# Nanobody design against a bacterial antibiotic biosynthesis monooxygenase

Target sequence: MFVIAGTIAVDPSKRAQAVEPAAEMMRETRKEPGNLDYAFSLDMGEPGTIRVFEQWESQEALDLHFASPHMARFRETLGELGITGMNMQRYEIESVGPLF

Starting nanobody, numbered sequentially along the chain: QVQLQESGGGLVQAGGSLRLSCAASGSTSSISLMGWYRQAPGKEREFVAGITSRGSAGYADSVKGRFTISRDNDTVYLQMNSLKPEDTAVYYCAADSDGSFYYFLGPDYWGQGTQVTVSS

The two are predicted to dock like this:
């Protein structure tokens, strides 16, 4: 089990155009076996930043995600919008539970 | 840099088979995902199939069960069976480099394309 989290840099003037493609990507990814969570969020303090949070059961689940048709469509859309950068990190998870 | 070279396109009758190949050369140790896209006349380019360096493969719904992607190191193959006239397109090999900057961008590299024509 692991988490992937990071940011996607988008031109702030094109941010609205990313909303529906990101929503489609979230809907399709949440159907994938082994996806436990998948979210794109607008950063309230940085207008050109989309925050990404993903939780996966296994590397095999993540590999299938990268080879999926909805991933391919999303990447094309981001390219057309002029997404110029991203920084994604992998977090190996020792345990997950209630905060208290 | 990475260079991709496709081969195996051609003319085939409906119901027939073709096998496409794509050889990567150059700085290939950084390639994490290779795959195939296609573009029919008057249509946008669409994803066909992809395969990771670990061998996990994914397919577009329109080709699932008919096409098989495989990978031998830096060469990727697309076995296309039960071909239909709707499969007529230019097929492009594509590849991604490893790294956090590129997982949601790309593909980073494209081949020149190979024509597949399926006649009825």
């Amino acid at each position: 089990m692991f988490v992937i989290a990071g940011t996607i840099a988008v031109d702030p003037s094109k941010r609205a155009q990313a909303v529906e493609p990101a929503a489609e990507m979230m809907r399709e990814t949440r159907k994938e076996p082994g996806n436990l969570d998948y979210a794109f969020s607008l950063d309230m303090g940085e207008p050109g930043t989309i925050r990404v949070f993903e939780q996966w059961e296994s590397q095999e689940a993540l590999d299938l995600h990268f080879a999926s048709p909805h991933m391919a469509r999303f990447r094309e859309t981001l390219g057309e919008l002029g997404i110029t950068g991203m920084n994604m990190q992998r977090y190996e998870i020792e345990s997950v539970g209630p905060l208290f | 840099q990475v260079q991709l070279q496709e081969s195996g396109g051609g003319l085939v009758q409906a119901g027939g088979s073709l096998r496409l190949s794509c050889a990567a050369s150059g700085s290939t140790s950084s390639i994490s995902l290779m795959g195939w896209y296609r573009q029919a006349p008057g249509k946008e380019r669409e994803f066909v199939a992809g395969i990771t360096s670990r061998g996990s493969a994914g397919y577009a719904d329109s080709v699932k069960g008919r096409f098989t992607i495989s990978r031998d190191n830096d060469t990727v193959y697309l076995q296309m069976n039960s071909l239909k006239p709707e499969d007529t397109a230019v097929y492009y090999c594509a590849a991604d480099s490893d790294g956090s900057f590129y997982y949601f961008l790309g593909p980073d590299y494209w081949g020149q394309g190979t024509q597949v024509t399926v006649s009825s």

All structures and binding effects here are model predictions, not experimental findings.

## Tyrosine 59 to isoleucine, glycine 106 to aspartate

Binder Tyr59 in CDR2 grazes target Ala67 and Pro69, while Gly106 in CDR3 just reaches target Arg75. The variant comes out behind the starting design, which remains the parent. No reliable binding pose emerges, and such faint original contacts do not explain why.

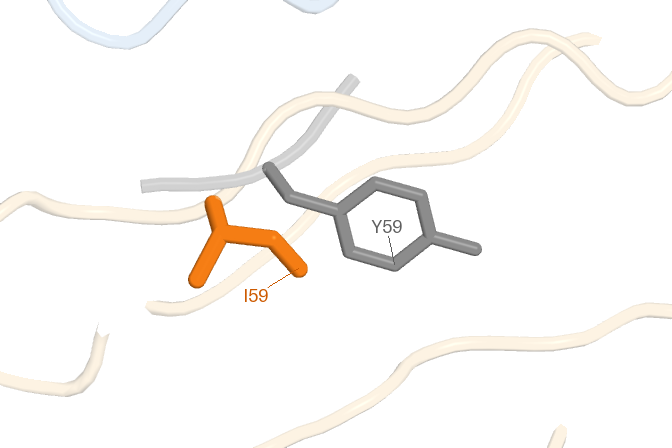
Tyrosine 59 to isoleucine, with the old side chain gray and the new one orange; target residues, blue in close-ups, are too distant to appear here. Here and below, any dashes link polar atoms that lie close in one sampled model; the text counts only contacts that most of the models share.

## Arginine 54 to lysine, tyrosine 103 to isoleucine

In CDR2, binder Arg54 lies against target Gln59 and forms a salt bridge with Asp63. Binder Tyr103 in CDR3 rests on target Phe66. This pair ranks worse than the parent, and its placement is uncertain. Lysine keeps the charge but lacks arginine's forked tip, and isoleucine gives up a ring, so either could be responsible.

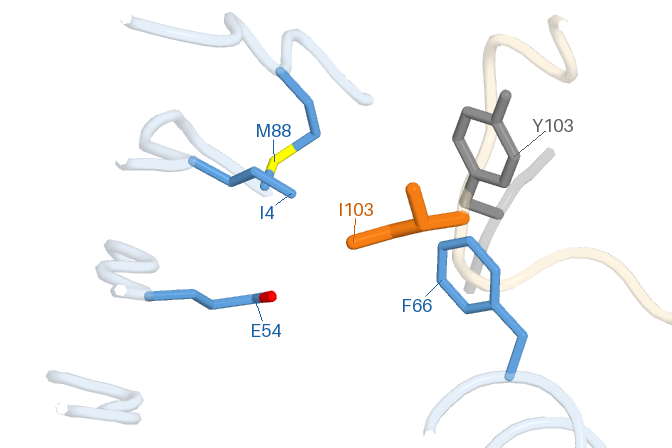
Tyrosine 103 to isoleucine, with target Ile4, Glu54, Phe66 and Met88.

## Tyrosine 102 to leucine, phenylalanine 104 to arginine, glycine 106 to glutamate

Within CDR3, binder Phe104 sits among target Ile8, Met71, Phe74, Leu78 and Met86. Binder Tyr102 brushes target Arg75 and Met86, and Gly106 brushes Arg75. The prediction puts this variant behind, without a dependable pose. Burying a charge among hydrophobic residues is a plausible cause, though the arginine is not tested alone.

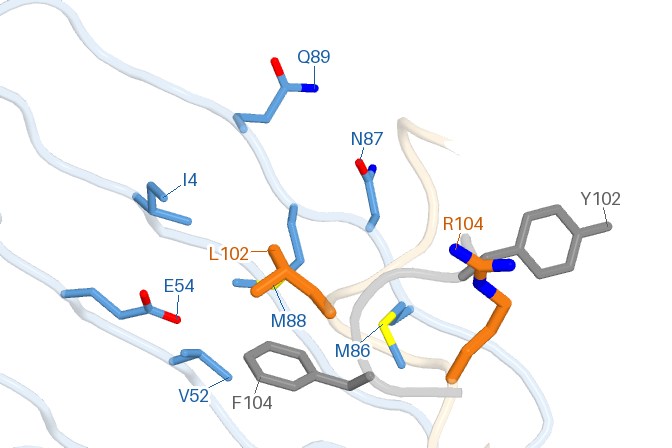
Phenylalanine 104 to arginine and tyrosine 102 to leucine, overlaid on the parent's pose near target Ile4, Val52, Glu54, Met86 and Met88.

## Arginine 54 to asparagine, serine 100 to phenylalanine

Binder Arg54 pairs with target Asp63, whereas Ser100 in CDR3 has no lasting contact. The variant ranks worse and cannot be placed with confidence. Short, neutral asparagine cannot form the salt bridge, though the added ring might also disturb CDR3.

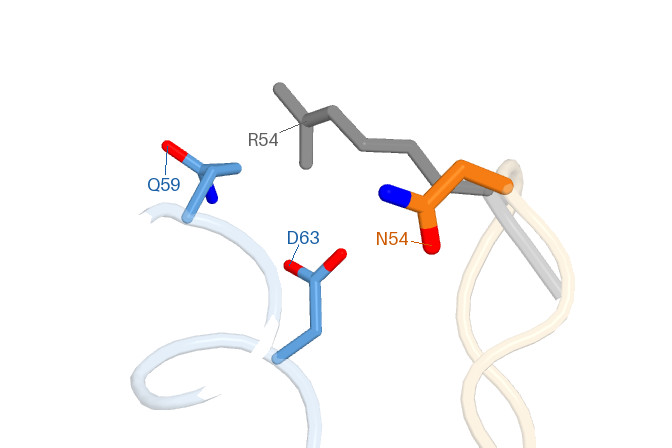
Arginine 54 to asparagine, overlaid on the parent's pose beside target Gln59 and Asp63.

## Arginine 54 to glycine, tyrosine 102 to glutamate, leucine 105 to glycine

Besides binder Arg54 and the lightly engaged Tyr102, this variant changes Leu105 in CDR3, which packs against target Ile83 and Met86 and has a backbone hydrogen bond to Arg75. It comes out behind, with no convincing pose. The glycines strip away two contacting side chains and add flexibility, which could account for the result.

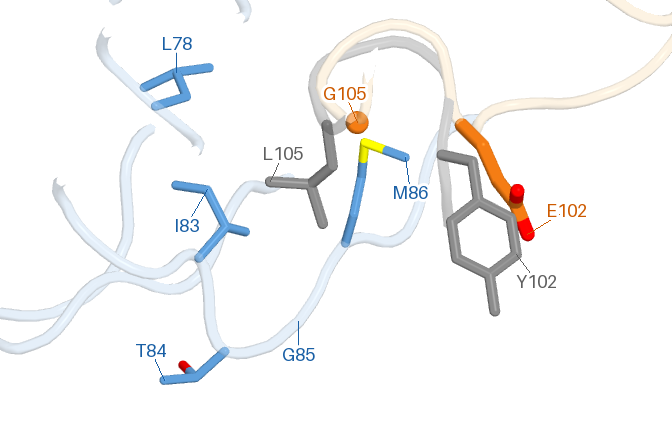
Tyrosine 102 to glutamate and leucine 105 to glycine, with target Leu78, Ile83, Thr84, Gly85 and Met86.

## Tyrosine 59 to serine, proline 107 to leucine

Binder Tyr59 skims target Ala67 and Pro69, and Pro107 in CDR3 skims Arg75. Together the replacements rank worse, leaving the pose unresolved. Little direct contact is at stake, so the original residues may instead support loop shape.

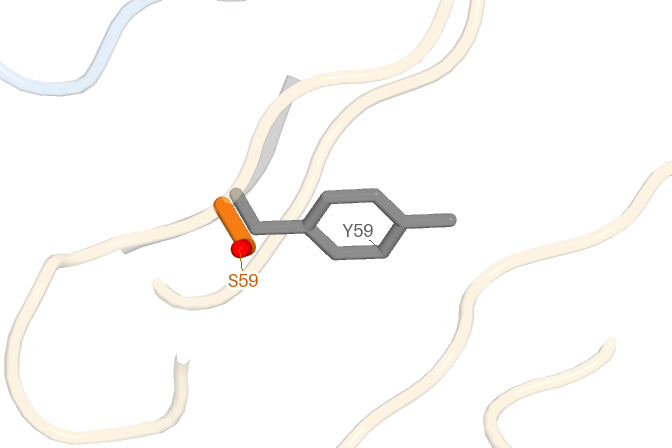
Tyrosine 59 to serine, with no target residue near enough to draw.

## Serine 56 to proline, phenylalanine 104 to tyrosine, glycine 106 to threonine

Binder Ser56 in CDR2 lies against target Asp63 and Leu64, Phe104 occupies the hydrophobic pocket, and Gly106 borders target Arg75. The variant falls behind in the prediction and yields no trustworthy pose. A buried hydroxyl at 104 could be costly, as could new backbone restrictions at 56 or 106.

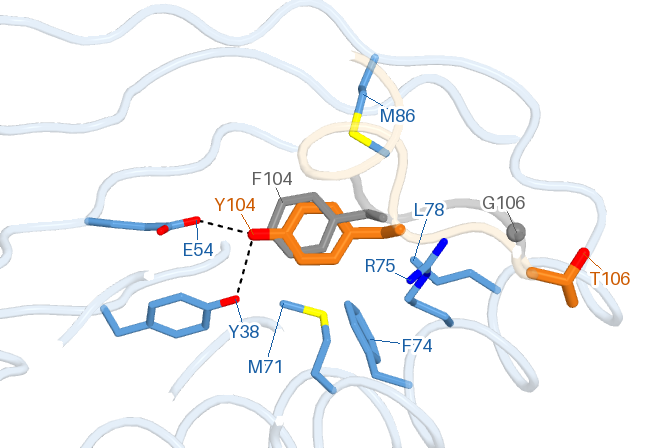
Phenylalanine 104 to tyrosine and glycine 106 to threonine, with target residues including Met71, Phe74, Arg75, Leu78 and Met86.

## Tyrosine 103 to proline

Binder Tyr103 leans on target Phe66. This single replacement ranks worse, and no pose is well supported. Proline removes both the aromatic ring and the backbone NH, which this parent's CDR3 apparently cannot accommodate.

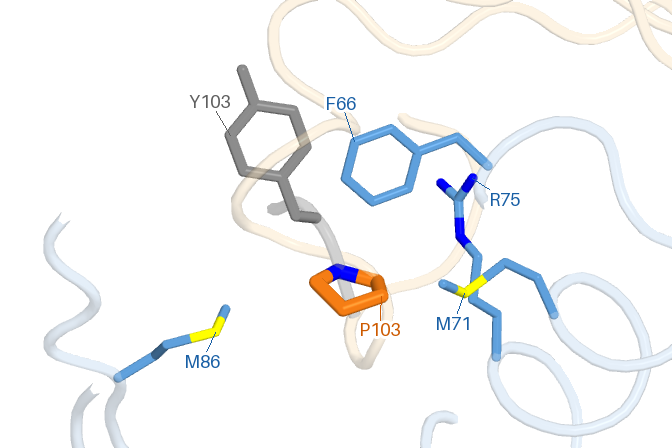
Tyrosine 103 to proline, with target Phe66, Met71, Arg75 and Met86.

## Arginine 54 to leucine, phenylalanine 101 to histidine

Binder Arg54 contacts target Gln59 and Asp63, while Phe101 in CDR3 only grazes Met86. The pair comes out behind, again without a reliable placement. Leucine offers the target aspartate no polar partner. Every variant lacking Arg54 has ranked worse, although each carries other replacements too.

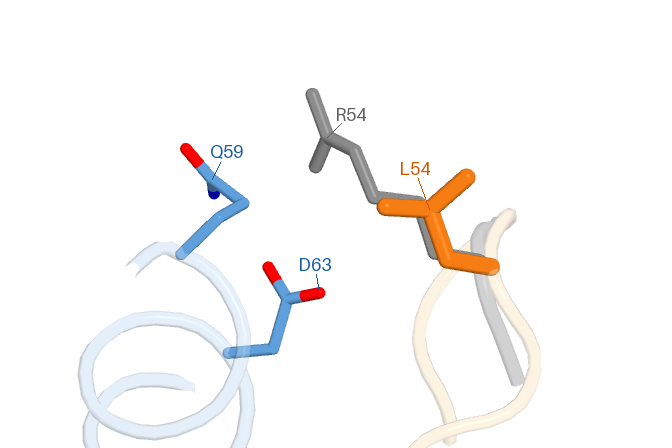
Arginine 54 to leucine, overlaid on the parent's pose beside target Gln59 and Asp63.

## Threonine 52 to valine, serine 56 to alanine

Both binder residues are in CDR2, where Thr52 touches target Asp63 and Ser56 touches Asp63 and Leu64. This variant ranks far better and becomes the parent. Val52 and Ala56 keep the same partners, so the contacts alone do not explain the gain. Each replacement removes a hydroxyl with little change in shape, which may make burial against the target helix less costly. Their separate contributions are unknown.

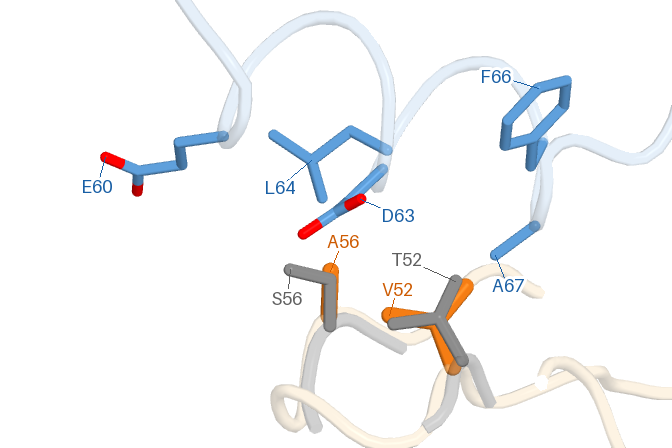
Serine 56 to alanine and threonine 52 to valine, with target Glu60, Asp63, Leu64, Phe66 and Ala67.

## Valine 52 to alanine, leucine 105 to tyrosine, glycine 106 to alanine

Binder Val52 sits on target Asp63. Binder Leu105 covers target Ile83 and Met86 and makes a backbone hydrogen bond to Arg75, which Gly106 brushes. The prediction places this variant far behind. Ala52 still reaches Asp63 and Ala106 takes over the hydrogen bond, but Tyr105 merely grazes Arg75, and binder Arg54 stops packing against Asp63. Looser packing in both loops is a likely explanation.

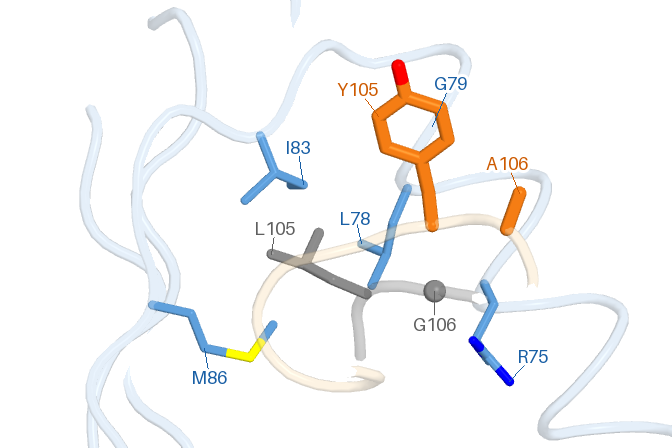
Leucine 105 to tyrosine and glycine 106 to alanine, with target Arg75, Leu78, Gly79, Ile83 and Met86.

## Tyrosine 102 to serine

In the current parent, binder Tyr102 packs against target Met86. The variant comes out ahead in the prediction and is carried forward. Ser102 only brushes target Phe66 and Arg75, while binder Leu33 in CDR1 gains contact with Phe66. Removing the bulky ring may let the neighboring loops settle more closely.

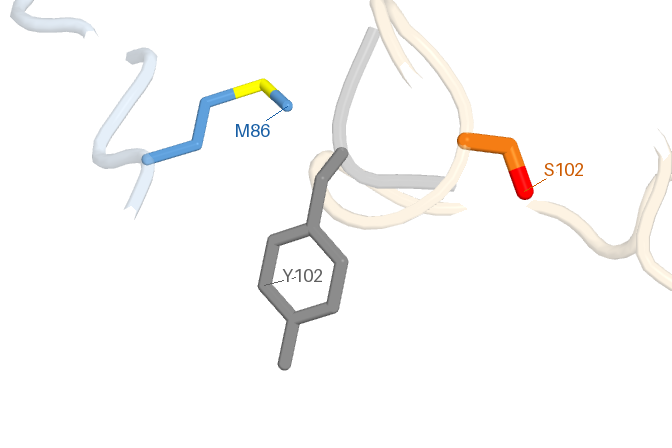
Tyrosine 102 to serine, with target Met86.

## Tyrosine 59 to arginine, tyrosine 103 to leucine

Binder Tyr59 just reaches target Pro69. Binder Tyr103 now nestles among target Ile4, Glu54, Leu62, Phe66, Met71 and Met88, hydrogen bonding to Glu54. This variant ranks far worse, with no credible pose. Leucine can supply neither the flat ring nor that side-chain bond, but Arg59 may also contribute.

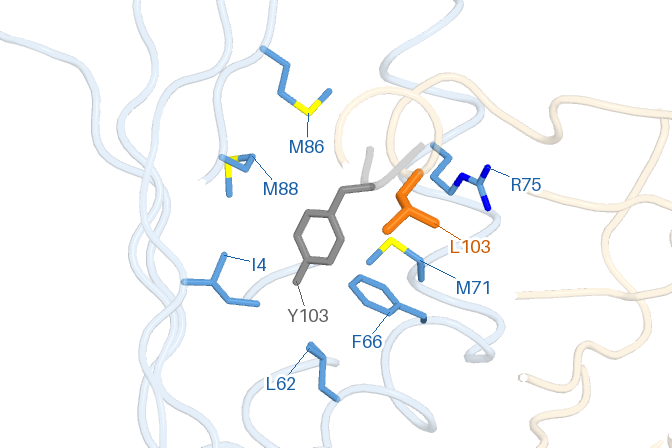
Tyrosine 103 to leucine, with target residues including Ile4, Leu62, Phe66, Met71 and Met88.

## Serine 102 to histidine, proline 107 to phenylalanine

Binder Ser102 lightly touches target Phe66 and Arg75, and Pro107 lightly touches Arg75. The pair lands far behind in the prediction. Both new rings only skim Arg75, and binder Tyr103 gains a backbone hydrogen bond to it. These contacts do not explain the drop; crowding at 102 or losing proline's rigidity might.

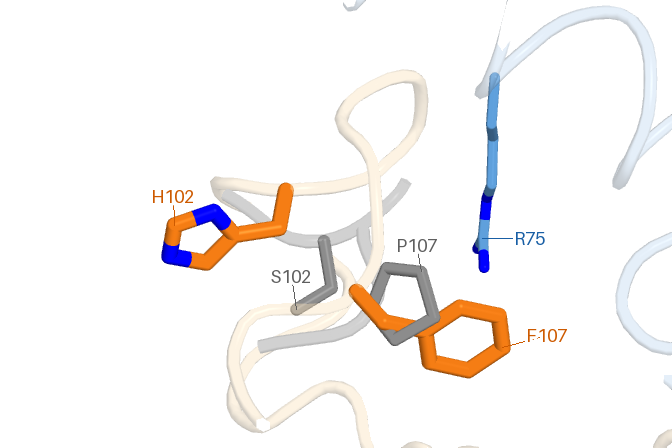
Serine 102 to histidine and proline 107 to phenylalanine, with target Arg75.

## Aspartate 96 to lysine, phenylalanine 101 to glutamate

Binder Asp96 in CDR3 forms a salt bridge with target Arg75, and Phe101 grazes Met86. The variant ranks better and becomes the parent.

Lys96 packs against Arg75 despite their like charges, while Glu101 remains peripheral. Binder Ser100 gains a backbone-to-backbone hydrogen bond with target Met88, and binder Leu105 loses its bond to Arg75 and its packing on Ile83. A shift of CDR3 toward the target strand may outweigh these losses, but neither replacement can be credited alone.

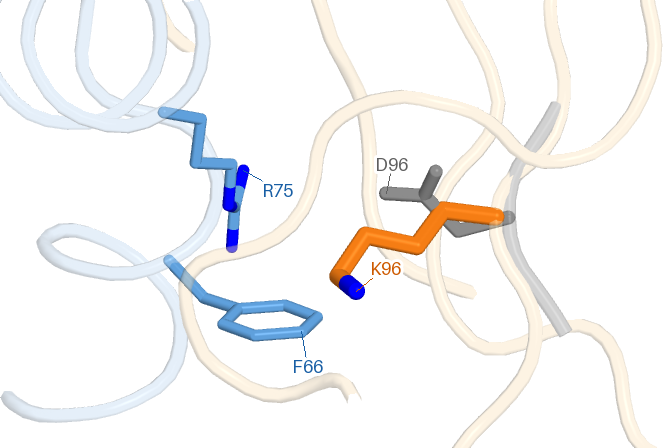
Aspartate 96 to lysine, with target Phe66 and Arg75.

## Serine 100 to glycine, tyrosine 103 to proline

Binder Ser100 packs against target Met88 and bonds to its backbone. Binder Tyr103 contacts target Ile4, Phe66, Met71 and Met88 and hydrogen bonds to Glu54. The prediction comes out about level, so the parent stays.

Gly100 has no persistent contact. Pro103 retains Phe66 and Met88 and makes a backbone hydrogen bond to target Arg75, while binder Leu105 regains Ile83. These gains may offset the losses. Since the same proline ranked worse in the starting design, its effect appears to depend on the surrounding sequence.

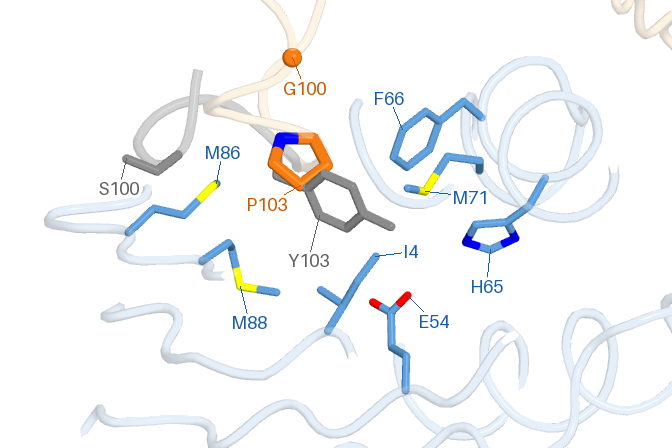
Tyrosine 103 to proline and serine 100 to glycine, with target residues including Ile4, Glu54, Phe66, Met71 and Met88.

## Valine 52 to threonine, glycine 58 to asparagine

In CDR2, binder Val52 rests on target Asp63 and Gly58 brushes Ala67. This variant comes out far behind. Thr52 hydrogen bonds to target Glu60, and Asn58 to the backbone of Leu64. However, binder Arg54 loses both Gln59 and its Asp63 salt bridge, and Ala56 loses Asp63. The new polar contacts seem to draw CDR2 into a less favorable position along the helix.

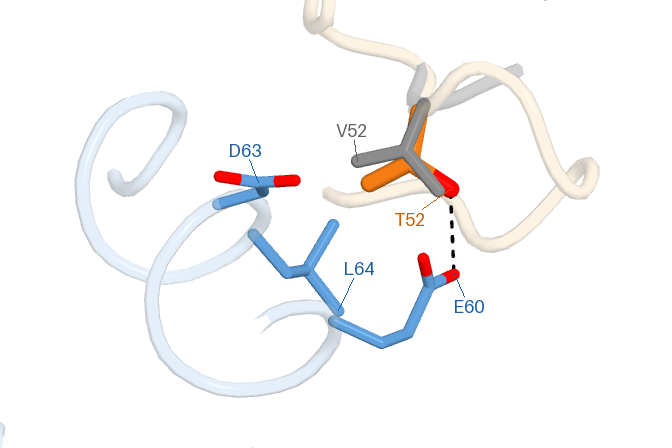
Valine 52 to threonine, with the parent overlaid on the new pose near target Glu60, Asp63 and Leu64.

## Glycine 99 to leucine

Binder Gly99 in CDR3 has no persistent target contact. The variant ranks about the same and is not kept. Leu99 makes no lasting contact either, so the added hydrophobic surface probably has nothing to bury against.

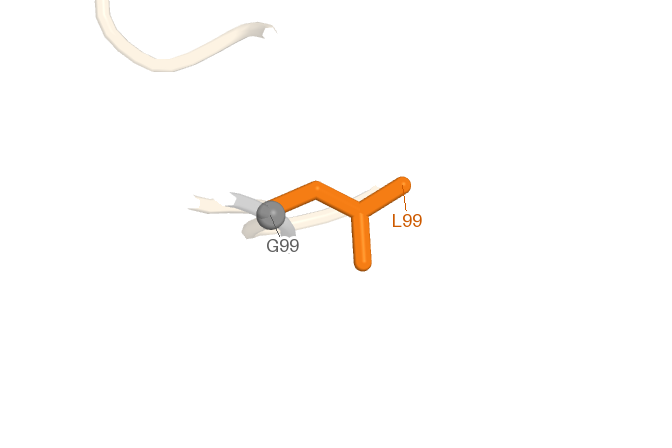
Glycine 99 to leucine, with no target residue near enough to draw.

## Serine 32 to aspartate, serine 97 to valine, glycine 106 to proline

Binder Ser32 in CDR1 grazes target Phe66. In CDR3, Ser97 has no stable contact and Gly106 skims target Arg75. The variant comes out ahead and is kept.

Asp32 and Val97 are no more engaged than before, but Pro106 packs against target Arg75 and Gly79. Binder Leu105 gains target Thr84, and Ser100 trades packing on Met88 for another hydrogen bond to its backbone. Proline may help by adding contact and stiffening the loop, although no variant isolates it.

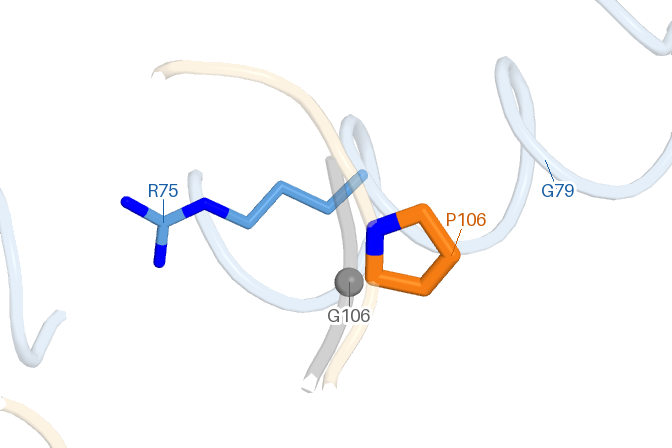
Glycine 106 to proline, with target Arg75 and Gly79.

## The resulting design

That variant is the best overall, ranking far better than the start, with a confidently predicted interface. It carries Asp32, Val52, Ala56, Lys96, Val97, Glu101, Ser102 and Pro106.

Final sequence: QVQLQESGGGLVQAGGSLRLSCAASGSTSSIDLMGWYRQAPGKEREFVAGIVSRGAAGYADSVKGRFTISRDNDTVYLQMNSLKPEDTAVYYCAAKVDGSESYFLPPDYWGQGTQVTVSS

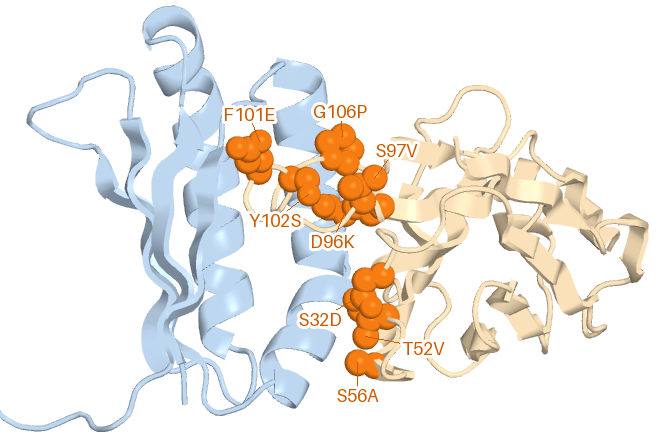
The final complex, with the target pale blue, the binder pale orange and side chains that differ from the start as orange spheres.

## What this target wants from a binder

The predictions favor an aromatic CDR3 core. Binder Phe104 fills a hydrophobic pocket of target Ile8, Phe40, Val52, Met71, Phe74, Leu78, Met86 and Met88. Beside it, binder Tyr103 packs around target Phe66 and bonds to Glu54, although proline can stand in within one context. The favored surroundings are a small serine at 102, leucine at 105 against target Thr84 and Met86, proline at 106 against Arg75 and Gly79, and serine at 100 bonding to the Met88 backbone. A salt bridge from binder position 96 to target Arg75 appears dispensable.

In CDR2, the predictions favor compact nonpolar residues at 52 and 56 against target Asp63 and Leu64, with Arg54 supplying the salt bridge to Asp63. Binder Leu33 covers target Phe66 and Ala67. From the framework, Phe47 rests on target Ser68, Pro69 and Ala72, and Arg45 pairs with Glu76, though none of these three binder positions is varied.

The predictions argue against polar groups at binder positions 52, 58 and 104, bulk at 102, and replacing Arg54, Tyr59, Leu105 or Pro107. Most of that evidence comes from combined replacements, so each individual preference remains an inference.